Interviewer: A tryptophan on a strand of zinc carboxypeptidase A 1, from Strongyloidea, sits amid the hydrophobic and acidic residues of this site.

The target sequence is: MLLWLVCTYLSLVTASVDDARLDDNGPFKVFRVVPTTEVQLKKMIAMFETAKGDDADFWHAPSVVNNTVDVMVSPSFTEKFSNFLKEHGYPYQIAIEDLKKNVCSSS

The starting minibinder, 73 residues long, is: DKYLEEFSKALKTIINYWKENGIDYDEEEIKLMEEFINAKSKEEKIKLLKKLKPFKRNRSLFEFYYKKIIENQ

Computed backbone of the complex, before any changes:
Amino acid sequence: MLLWLVCTYLSLVTASVDDARLDDNGPFKVFRVVPTTEVQLKKMIAMFETAKGDDADFWHAPSVVNNTVDVMVSPSFTEKFSNFLKEHGYPYQIAIEDLKKNVCSSS
Amino acid sequence: DKYLEEFSKALKTIINYWKENGIDYDEEEIKLMEEFINAKSKEEKIKLLKKLKPFKRNRSLFEFYYKKIIENQ
């Protein structure tokens, strides 16, 4: 029963993938990261120096240990960036899940 | 039309975050972003989008919406 529902759900997701070309493209997110060691800081500085604005945009650049780094991350890079943070043990949070949905205009 | 509105919302979010979190910003860049947000007509927004040429900041966001708005025309 449960496996059957999962297979049916995958079929619906596949149909939605075709609709993804109408472009509910993945959201641009903002990560707030804190390098807590010199190794973490140096790795983040290296990423900042190699970033060209195509994958990530550093709003607050890495500077010193324990200082926050604010990074806007494109949808295509989110998985790689998130995995990098997890692999190297960075404390982080996603400050903004979706730039285009964070503000609800009522007027 | 929907991508113009989406970009406006994203720019509002960026400006608010930058001001709340003490992010250094260029006043000229903020002014252009605010002009885009406040523009009422599609034609004015498109003119501002073309003037906004890729800044050093938010390049991937700008290129995404530029392609959706201009290059799909």
């Amino acid at each position: 029963m449960l496996l059957w529902l999962v297979c049916t759900y995958l079929s619906l997701v596949t149909a939605s993938v075709d609709d993804a070309r109408l472009d509910d493209n993945g959201p641009f997110k903002v990560f707030r990261v804190v390098p807590t060691t010199e190794v973490q800081l140096k790795k983040m500085i290296a990423m900042f120096e190699t970033a060209k604005g195509d994958d990530a945009d550093f709003w607050h650049a890495p500077s010193v240990v324990n200082n926050t780094v604010d990074v806007m991350v494109s949808p295509s890079f989110t998985e790689k960036f998130s995995n990098f943070l997890k692999e190297h043990g960075y404390p982080y949070q996603i400050a903004i899940e979706d730039l285009k949905k964070n503000v609800c205009s009522s007027s | 039309d929907k991508y113009l509105e989406e970009f406006s919302k994203a720019l509002k979010t960026i400006i608010n975050y930058w001001k709340e979190n003490g992010i250094d910003y260029d006043e000229e860049e903020i002014k252009l972003m605010e002009e885009f947000i406040n523009a009422k007509s599609k034609e004015e927004k498109i003119k501002l989008l073309k003037k906004l040429k890729p800044f050093k900041r938010n390049r991937s966001l700008f290129e995404f919406y530029y392609k959706k708005i201009i290059e799909n025309q």

How do they meet?

Designer: The binder's first helix and the following loop lie against that tryptophan, Trp59, and the helix also reaches the target's Leu99. Its fourth helix faces the target's Phe28 and Asp54. All structures and binding effects here are inferred by computation, not observed.

Interviewer: Say what the binder mutations p.Arg57Glu and p.Tyr65Gln do to the interaction.

Designer: They are predicted to loosen it. Binder loop residue Arg57 hydrogen-bonds to the target's Trp59 backbone, whereas glutamate finds no stable partner. Gln65, on helix 4, grazes target Lys100 as tyrosine does. Binder Asn58 loses Trp59 and Met72, although binder Arg59 gains a salt bridge to target Asp57. Glutamate may suit this acidic neighbourhood poorly.

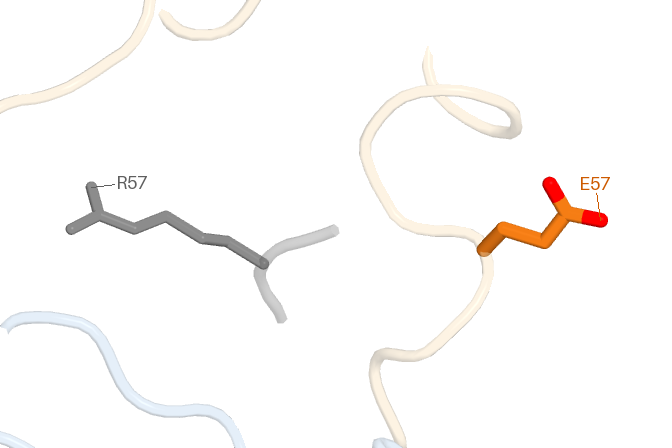
p.Arg57Glu, with the old binder laid onto the new pose and no target residue near enough to draw; close-ups show old side chains gray, new ones orange and target residues blue. In every panel, a dashed line is a polar contact in that particular model; some don't hold up in repeat predictions, and the text doesn't count them.

Interviewer: Is binding preserved, improved or reduced following p.Ser60Lys and p.Phe64Ile?

Designer: Preserved, in the prediction, so the starting design remains the current lead. On helix 4, Lys60 reaches target Phe28 but lacks serine's backbone bond to Gly53. Ile64 keeps Phe28 and loses Asn25, suggesting that an aromatic ring is dispensable there.

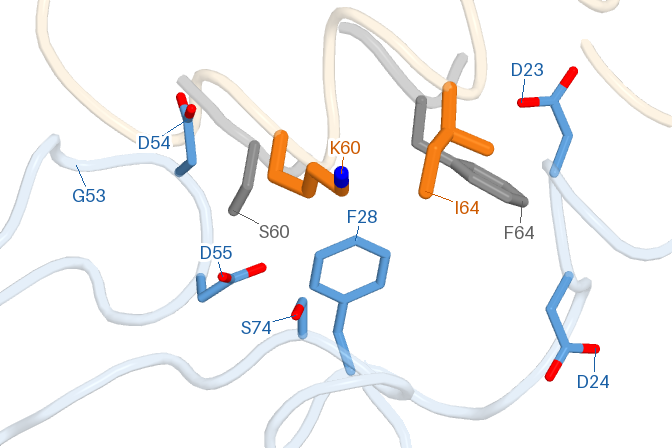
p.Ser60Lys and p.Phe64Ile near target Phe28, Gly53 and Asp54.

Interviewer: Do p.Ala10Ser and p.Arg57Leu damage the interface?

Designer: No, predicted binding holds. Ser10, on helix 1, rests against target Leu99 as alanine does. Leu57 bonds to target Trp59 through its own backbone, which may explain why arginine's side chain can go.

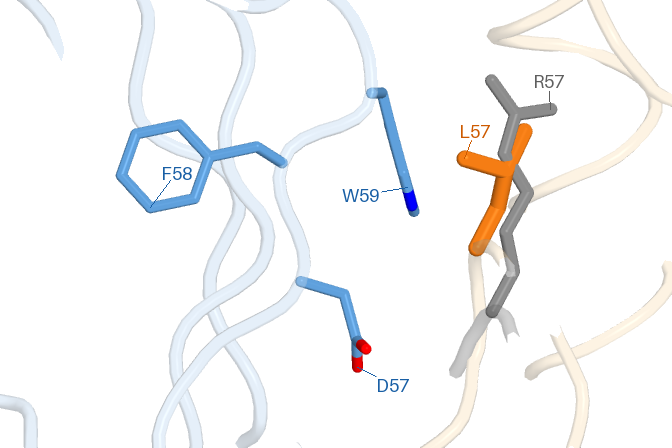
p.Arg57Leu beside target Asp57, Phe58 and Trp59.

Interviewer: Help me understand how p.Lys9Asp, p.Leu61Met and p.Glu63Asn affect recognition of the target.

Designer: Modelled recognition looks essentially the same. Asp9, on helix 1, still touches target Lys100. On helix 4, Met61 keeps the target's Phe28 and Met72 but loses Leu99, while Asn63 removes a negative charge near Asp54. Gains and losses may cancel.

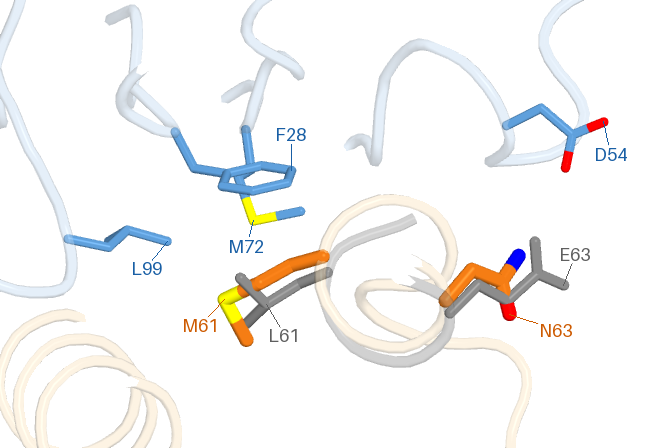
p.Leu61Met and p.Glu63Asn with target Phe28, Asp54, Met72 and Leu99.

Interviewer: What do p.Asn16Asp and p.Arg59Lys do to the interaction?

Designer: Nothing notable is predicted. Position 16, on helix 1, has no lasting contact either way. On helix 4, Lys59 keeps arginine's contact with target Gly53 and its bond to Asp57, which comes from the binder's backbone.

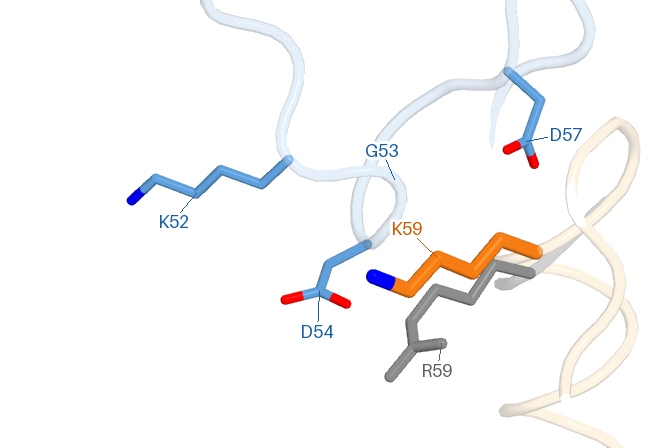
p.Arg59Lys near target Gly53 and Asp57.

Interviewer: Is binding preserved, improved or reduced with p.Leu49Ile and p.Phe64Tyr?

Designer: It is computed to be preserved. Position 49, on helix 3, stays clear of the target. Tyr64 keeps the ring against target Asn25 and Phe28 and adds a hydrogen bond to Asn25's backbone, without evident benefit.

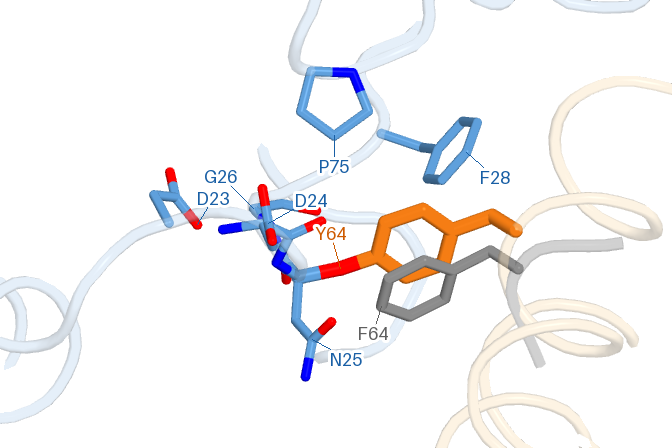
p.Phe64Tyr beside target Asn25 and Phe28.

Interviewer: Can you tell me whether p.Ala10Gln and p.Phe64Leu harm the interface?

Designer: Binding is expected to hold. The longer Gln10 reaches target Lys100 as well as Leu99, while Leu64 retains only Phe28. Binder Lys68 gains a salt bridge to target Asp24, but binder Arg59 loses Gly53 and Asp57. None of these level candidates is carried forward.

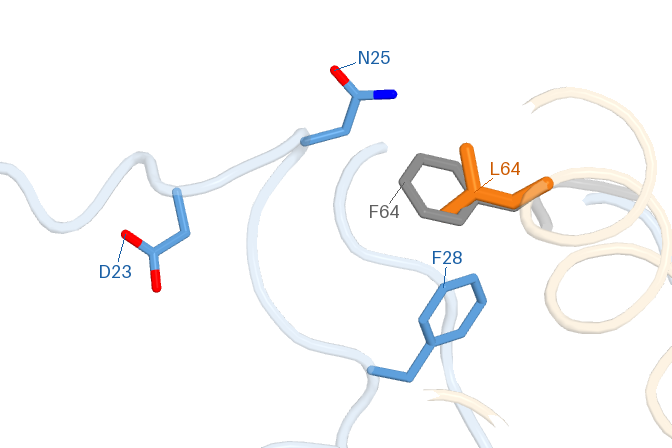
p.Phe64Leu with target Asn25 and Phe28.

Interviewer: How well does the binder recognise the target with p.Asn16Val and p.Tyr17Ile?

Designer: Predicted recognition suffers. Tyr17, on helix 1, lies among the target's Val30, Trp59, Ala95 and Ile96 and hydrogen-bonds to Arg32 and Asp70. Isoleucine, shorter and without a hydroxyl, keeps only Trp59 and Ile96. Val16 merely brushes target Cys104, so losing tyrosine is the likelier cause.

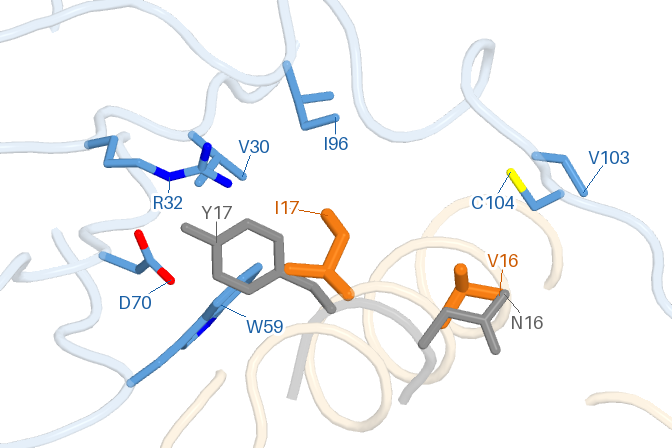
p.Tyr17Ile and p.Asn16Val among target Arg32, Trp59, Asp70, Ile96 and Cys104.

Interviewer: Say what p.Lys9Leu, p.Ala10Ser and p.Arg57Gln do to the interaction.

Designer: They tighten it in the model, and this candidate becomes the current lead, carrying all three forward. Leu9 meets target Lys100, Ser10 meets Leu99, and Gln57 bonds to Trp59 through its own backbone. Binder Glu63 also eases away from like-charged target Asp54. Leucine may suit Lys100's hydrocarbon stem better than another lysine does, but no mutation can take sole credit.

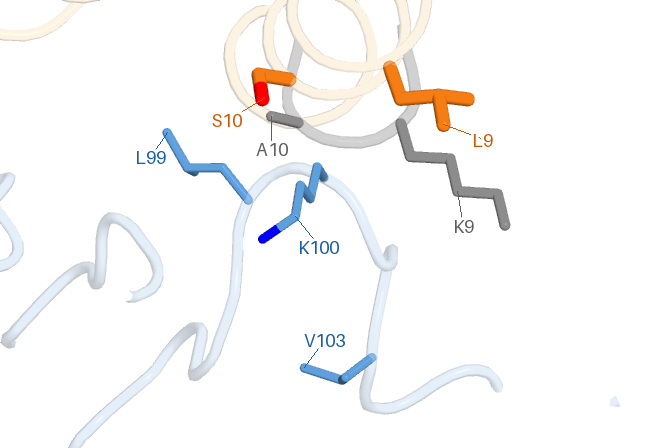
p.Lys9Leu and p.Ala10Ser facing target Leu99, Lys100 and Val103.

Interviewer: Is binding preserved, improved or reduced following p.Asn21Leu, p.Lys56Met and p.Arg59Lys?

Designer: Reduced, by prediction. Leucine cannot replace the hydrogen bond from Asn21, on helix 1, to target Arg32. Loop residue Met56 loses a faint contact with target Asp57, and Lys59 only skims Gly53 and Asp57. Since Lys59 is tolerated in an earlier candidate, the other two are more suspect.

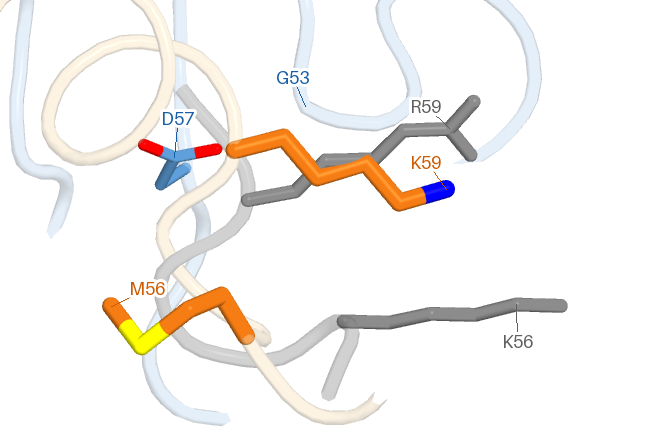
p.Arg59Lys and p.Lys56Met near target Gly53 and Asp57.

Interviewer: Do p.Ile14Phe, p.Glu63Lys and p.Lys68Ala damage the interface?

Designer: Yes, predicted binding suffers. Ile14, on helix 1, spans target Trp59 and Leu99, while phenylalanine touches only Trp59. Ala68, on helix 4, gives up slight contacts with target Asp23 and Asn25. Lys63 forms a salt bridge with Asp54, apparently too little to compensate.

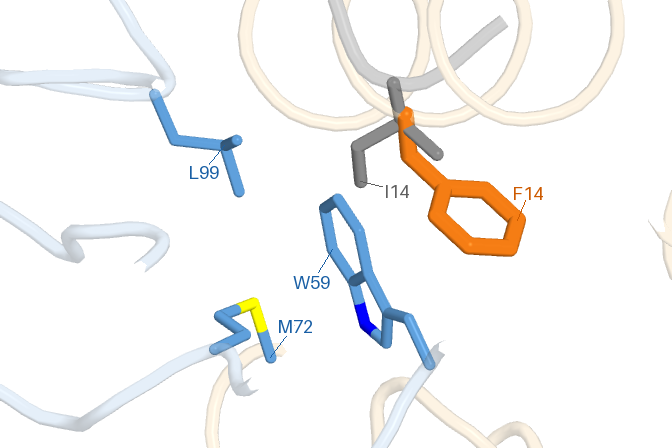
p.Ile14Phe with target Trp59, Met72 and Leu99.

Interviewer: What is the effect of p.Trp18Phe and p.Gln57Lys on recognition?

Designer: It is modelled as poorer. Phe18, on helix 1, still meets target Trp59, and Lys57 even adds a bond to that residue's backbone. Binder Ile23 loses target Asp70, and the smaller ring may cover less surface, but the contacts give no clear explanation.

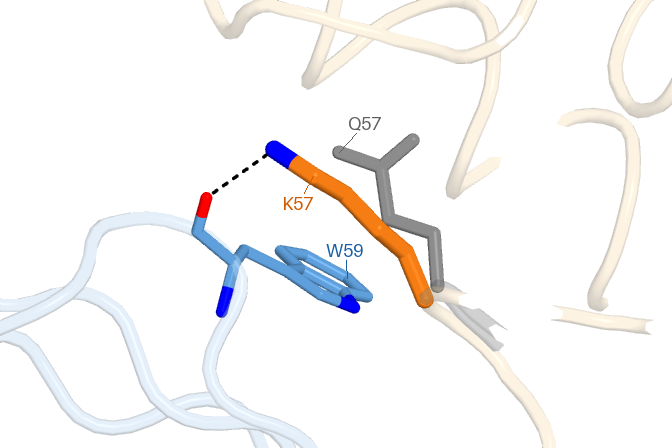
p.Gln57Lys beside target Trp59.

Interviewer: What do p.Leu61Tyr, p.Glu63Leu and p.Phe64Leu do to the interaction?

Designer: They are expected to loosen it. Leu61 nestles among target Phe28, Met72 and Leu99, but tyrosine meets Gly53 instead, and neither new leucine engages the target. The binder shifts, its Phe62 taking over Phe28 and Met72 while its Gln57 and Asn58 lose Trp59. Tyrosine may be too bulky for leucine's place.

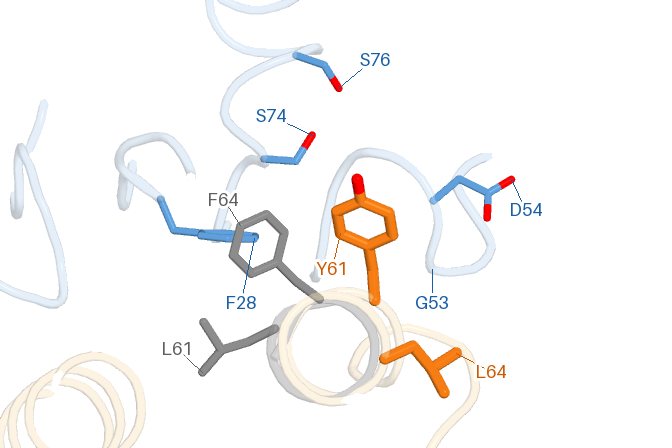
p.Leu61Tyr and p.Phe64Leu near target Phe28 and Gly53, with the old binder laid onto the new pose.

Interviewer: Is binding preserved, improved or reduced with p.Leu9His, p.Ile14Leu and p.Arg59Gln?

Designer: The prediction is reduced binding. His9 and Gln59 keep their predecessors' partners, but Leu14, like phenylalanine, retains target Trp59 and loses Leu99. Isoleucine's particular branching may be what lets it span both.

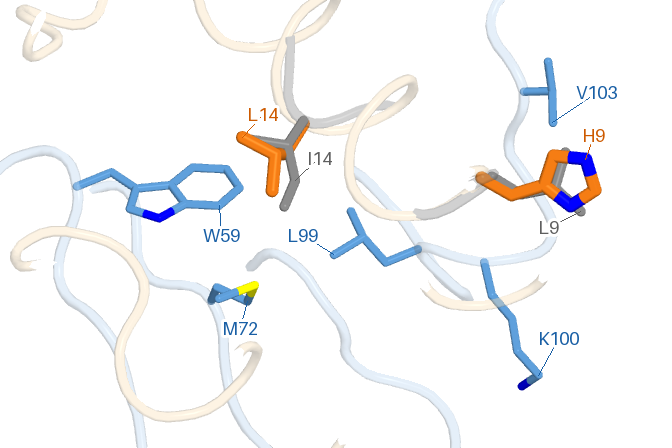
p.Leu9His and p.Ile14Leu facing target Trp59, Leu99 and Lys100.

Interviewer: Can you tell me whether p.Leu9Ala and p.Tyr17Ile harm the interface?

Designer: Yes, binding is predicted to weaken. Ala9 still touches target Lys100, and binder Ile14 gains Met72, but Ile17 again forfeits Val30, Ala95 and the bonds to Arg32 and Asp70. The same loss beside a different mutation strengthens the case for tyrosine.

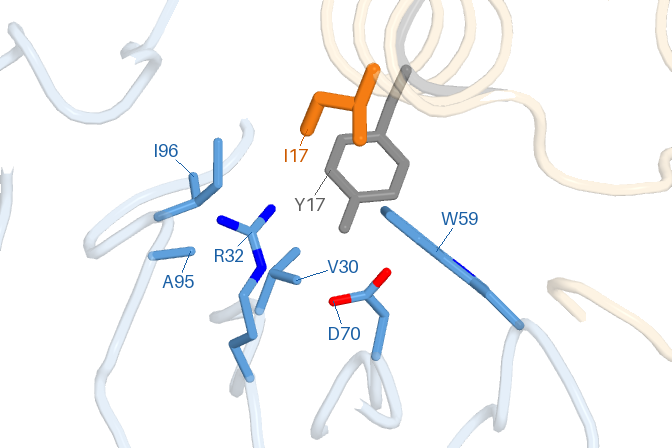
p.Tyr17Ile among target Val30, Arg32, Trp59, Asp70, Ala95 and Ile96.

Interviewer: Help me understand how p.Asp1Ser and p.Lys47Glu affect recognition.

Designer: Computed recognition improves, and both are carried forward in the current lead. Neither position, at the binder's N-terminus or on helix 3, has a stable target contact before or after, so the contacts do not explain the gain.

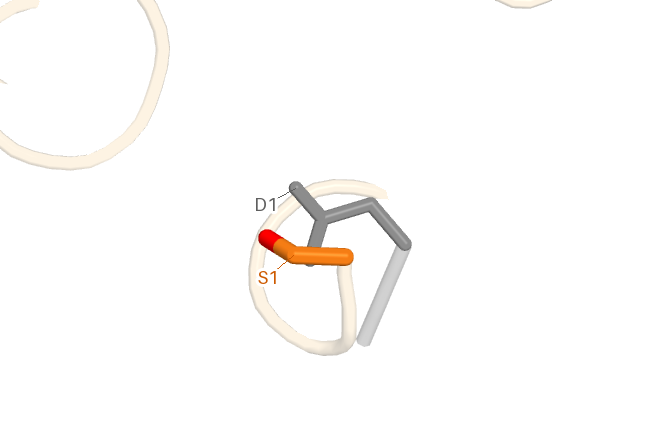
p.Asp1Ser, with no target residue near enough to draw.

Interviewer: Say what p.Ile23Val, p.Lys56Met and p.Phe64Leu do to the interaction.

Designer: They loosen it greatly in the prediction. Loop residue Ile23 touches target Trp59, His60 and Asp70, while the shorter valine reaches only Trp59. Met56 loses its glancing contact with target Asp57, and Leu64 keeps Phe28. The binder shifts and its Gln57 and Asn58 release Trp59, which a new salt bridge from binder Arg59 to Asp57 seemingly cannot offset.

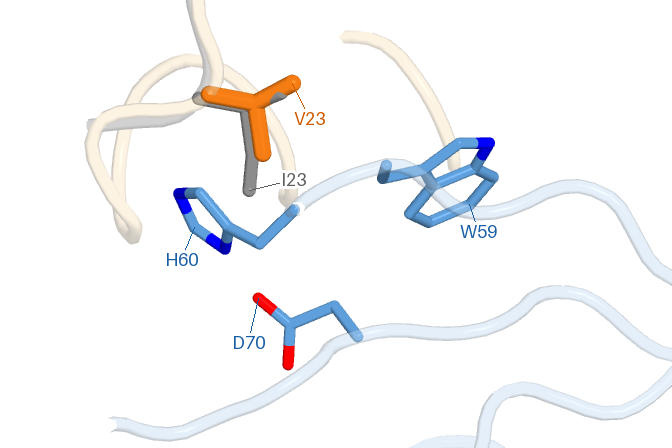
p.Ile23Val beside target Trp59, His60 and Asp70.

Interviewer: Is binding preserved, improved or reduced following p.Tyr17Phe, p.Gln57Glu and p.Tyr65Leu?

Designer: Predicted binding is sharply reduced, and the binder cannot be placed reliably, so its new contacts are unknown. Phe17 lacks the hydroxyl for bonding to target Arg32 and Asp70, Glu57 brings acid back to the loop, and Leu65 replaces a marginal contact with Lys100. Any of them could contribute.

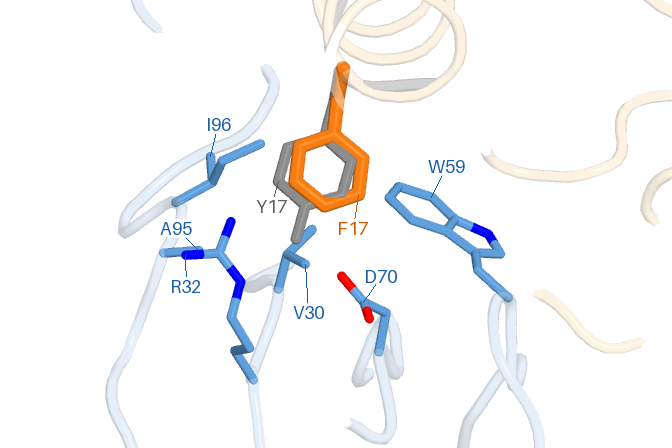
p.Tyr17Phe near target Arg32, Trp59 and Asp70, with the variant laid onto the earlier design's pose.

Interviewer: Which design comes out best?

Designer: The one carrying p.Asp1Ser, p.Lys9Leu, p.Ala10Ser, p.Lys47Glu and p.Arg57Gln. It is predicted to bind far better than the start, with a confidently modelled interface.

Its sequence is: SKYLEEFSLSLKTIINYWKENGIDYDEEEIKLMEEFINAKSKEEKIELLKKLKPFKQNRSLFEFYYKKIIENQ

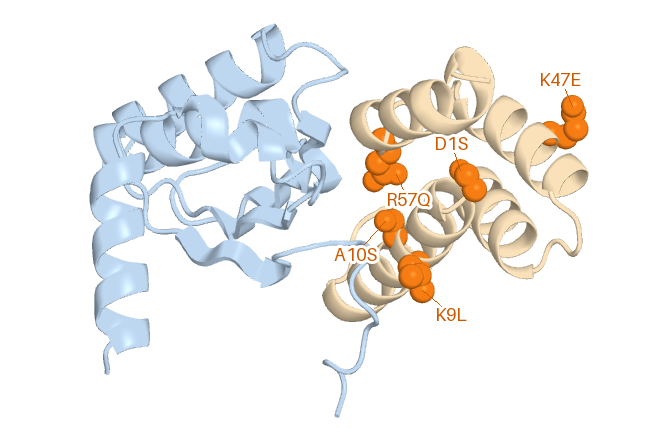
The whole final complex, with the target pale blue, the binder pale orange and side chains that differ from the start as orange spheres.

Interviewer: What does this target want from a binder?

Designer: The predictions favor enclosing its Trp59 with the binder's Ile14, Tyr17, Trp18 and Ile23, backed by hydrogen bonds from Gln57 and Asn58. Tyr17 offers a ring for the hydrophobic strand residues and a hydroxyl for target Arg32 and Asp70, with binder Asn21 also bonding to Arg32. Binder position 61 suits a leucine-sized hydrophobic side chain against target Phe28 and Met72. Leu9 and Ser10 serve beside target Lys100 and Leu99, while binder positions 10 and 64 accept several side chains.

Although the mutations come in groups, the predictions argue against replacing Tyr17, reshaping Ile14, shortening Ile23, a bulky ring at 61 and glutamate at 57. They favor keeping the fit around the target's Trp59 over adding salt bridges at the edge of the site.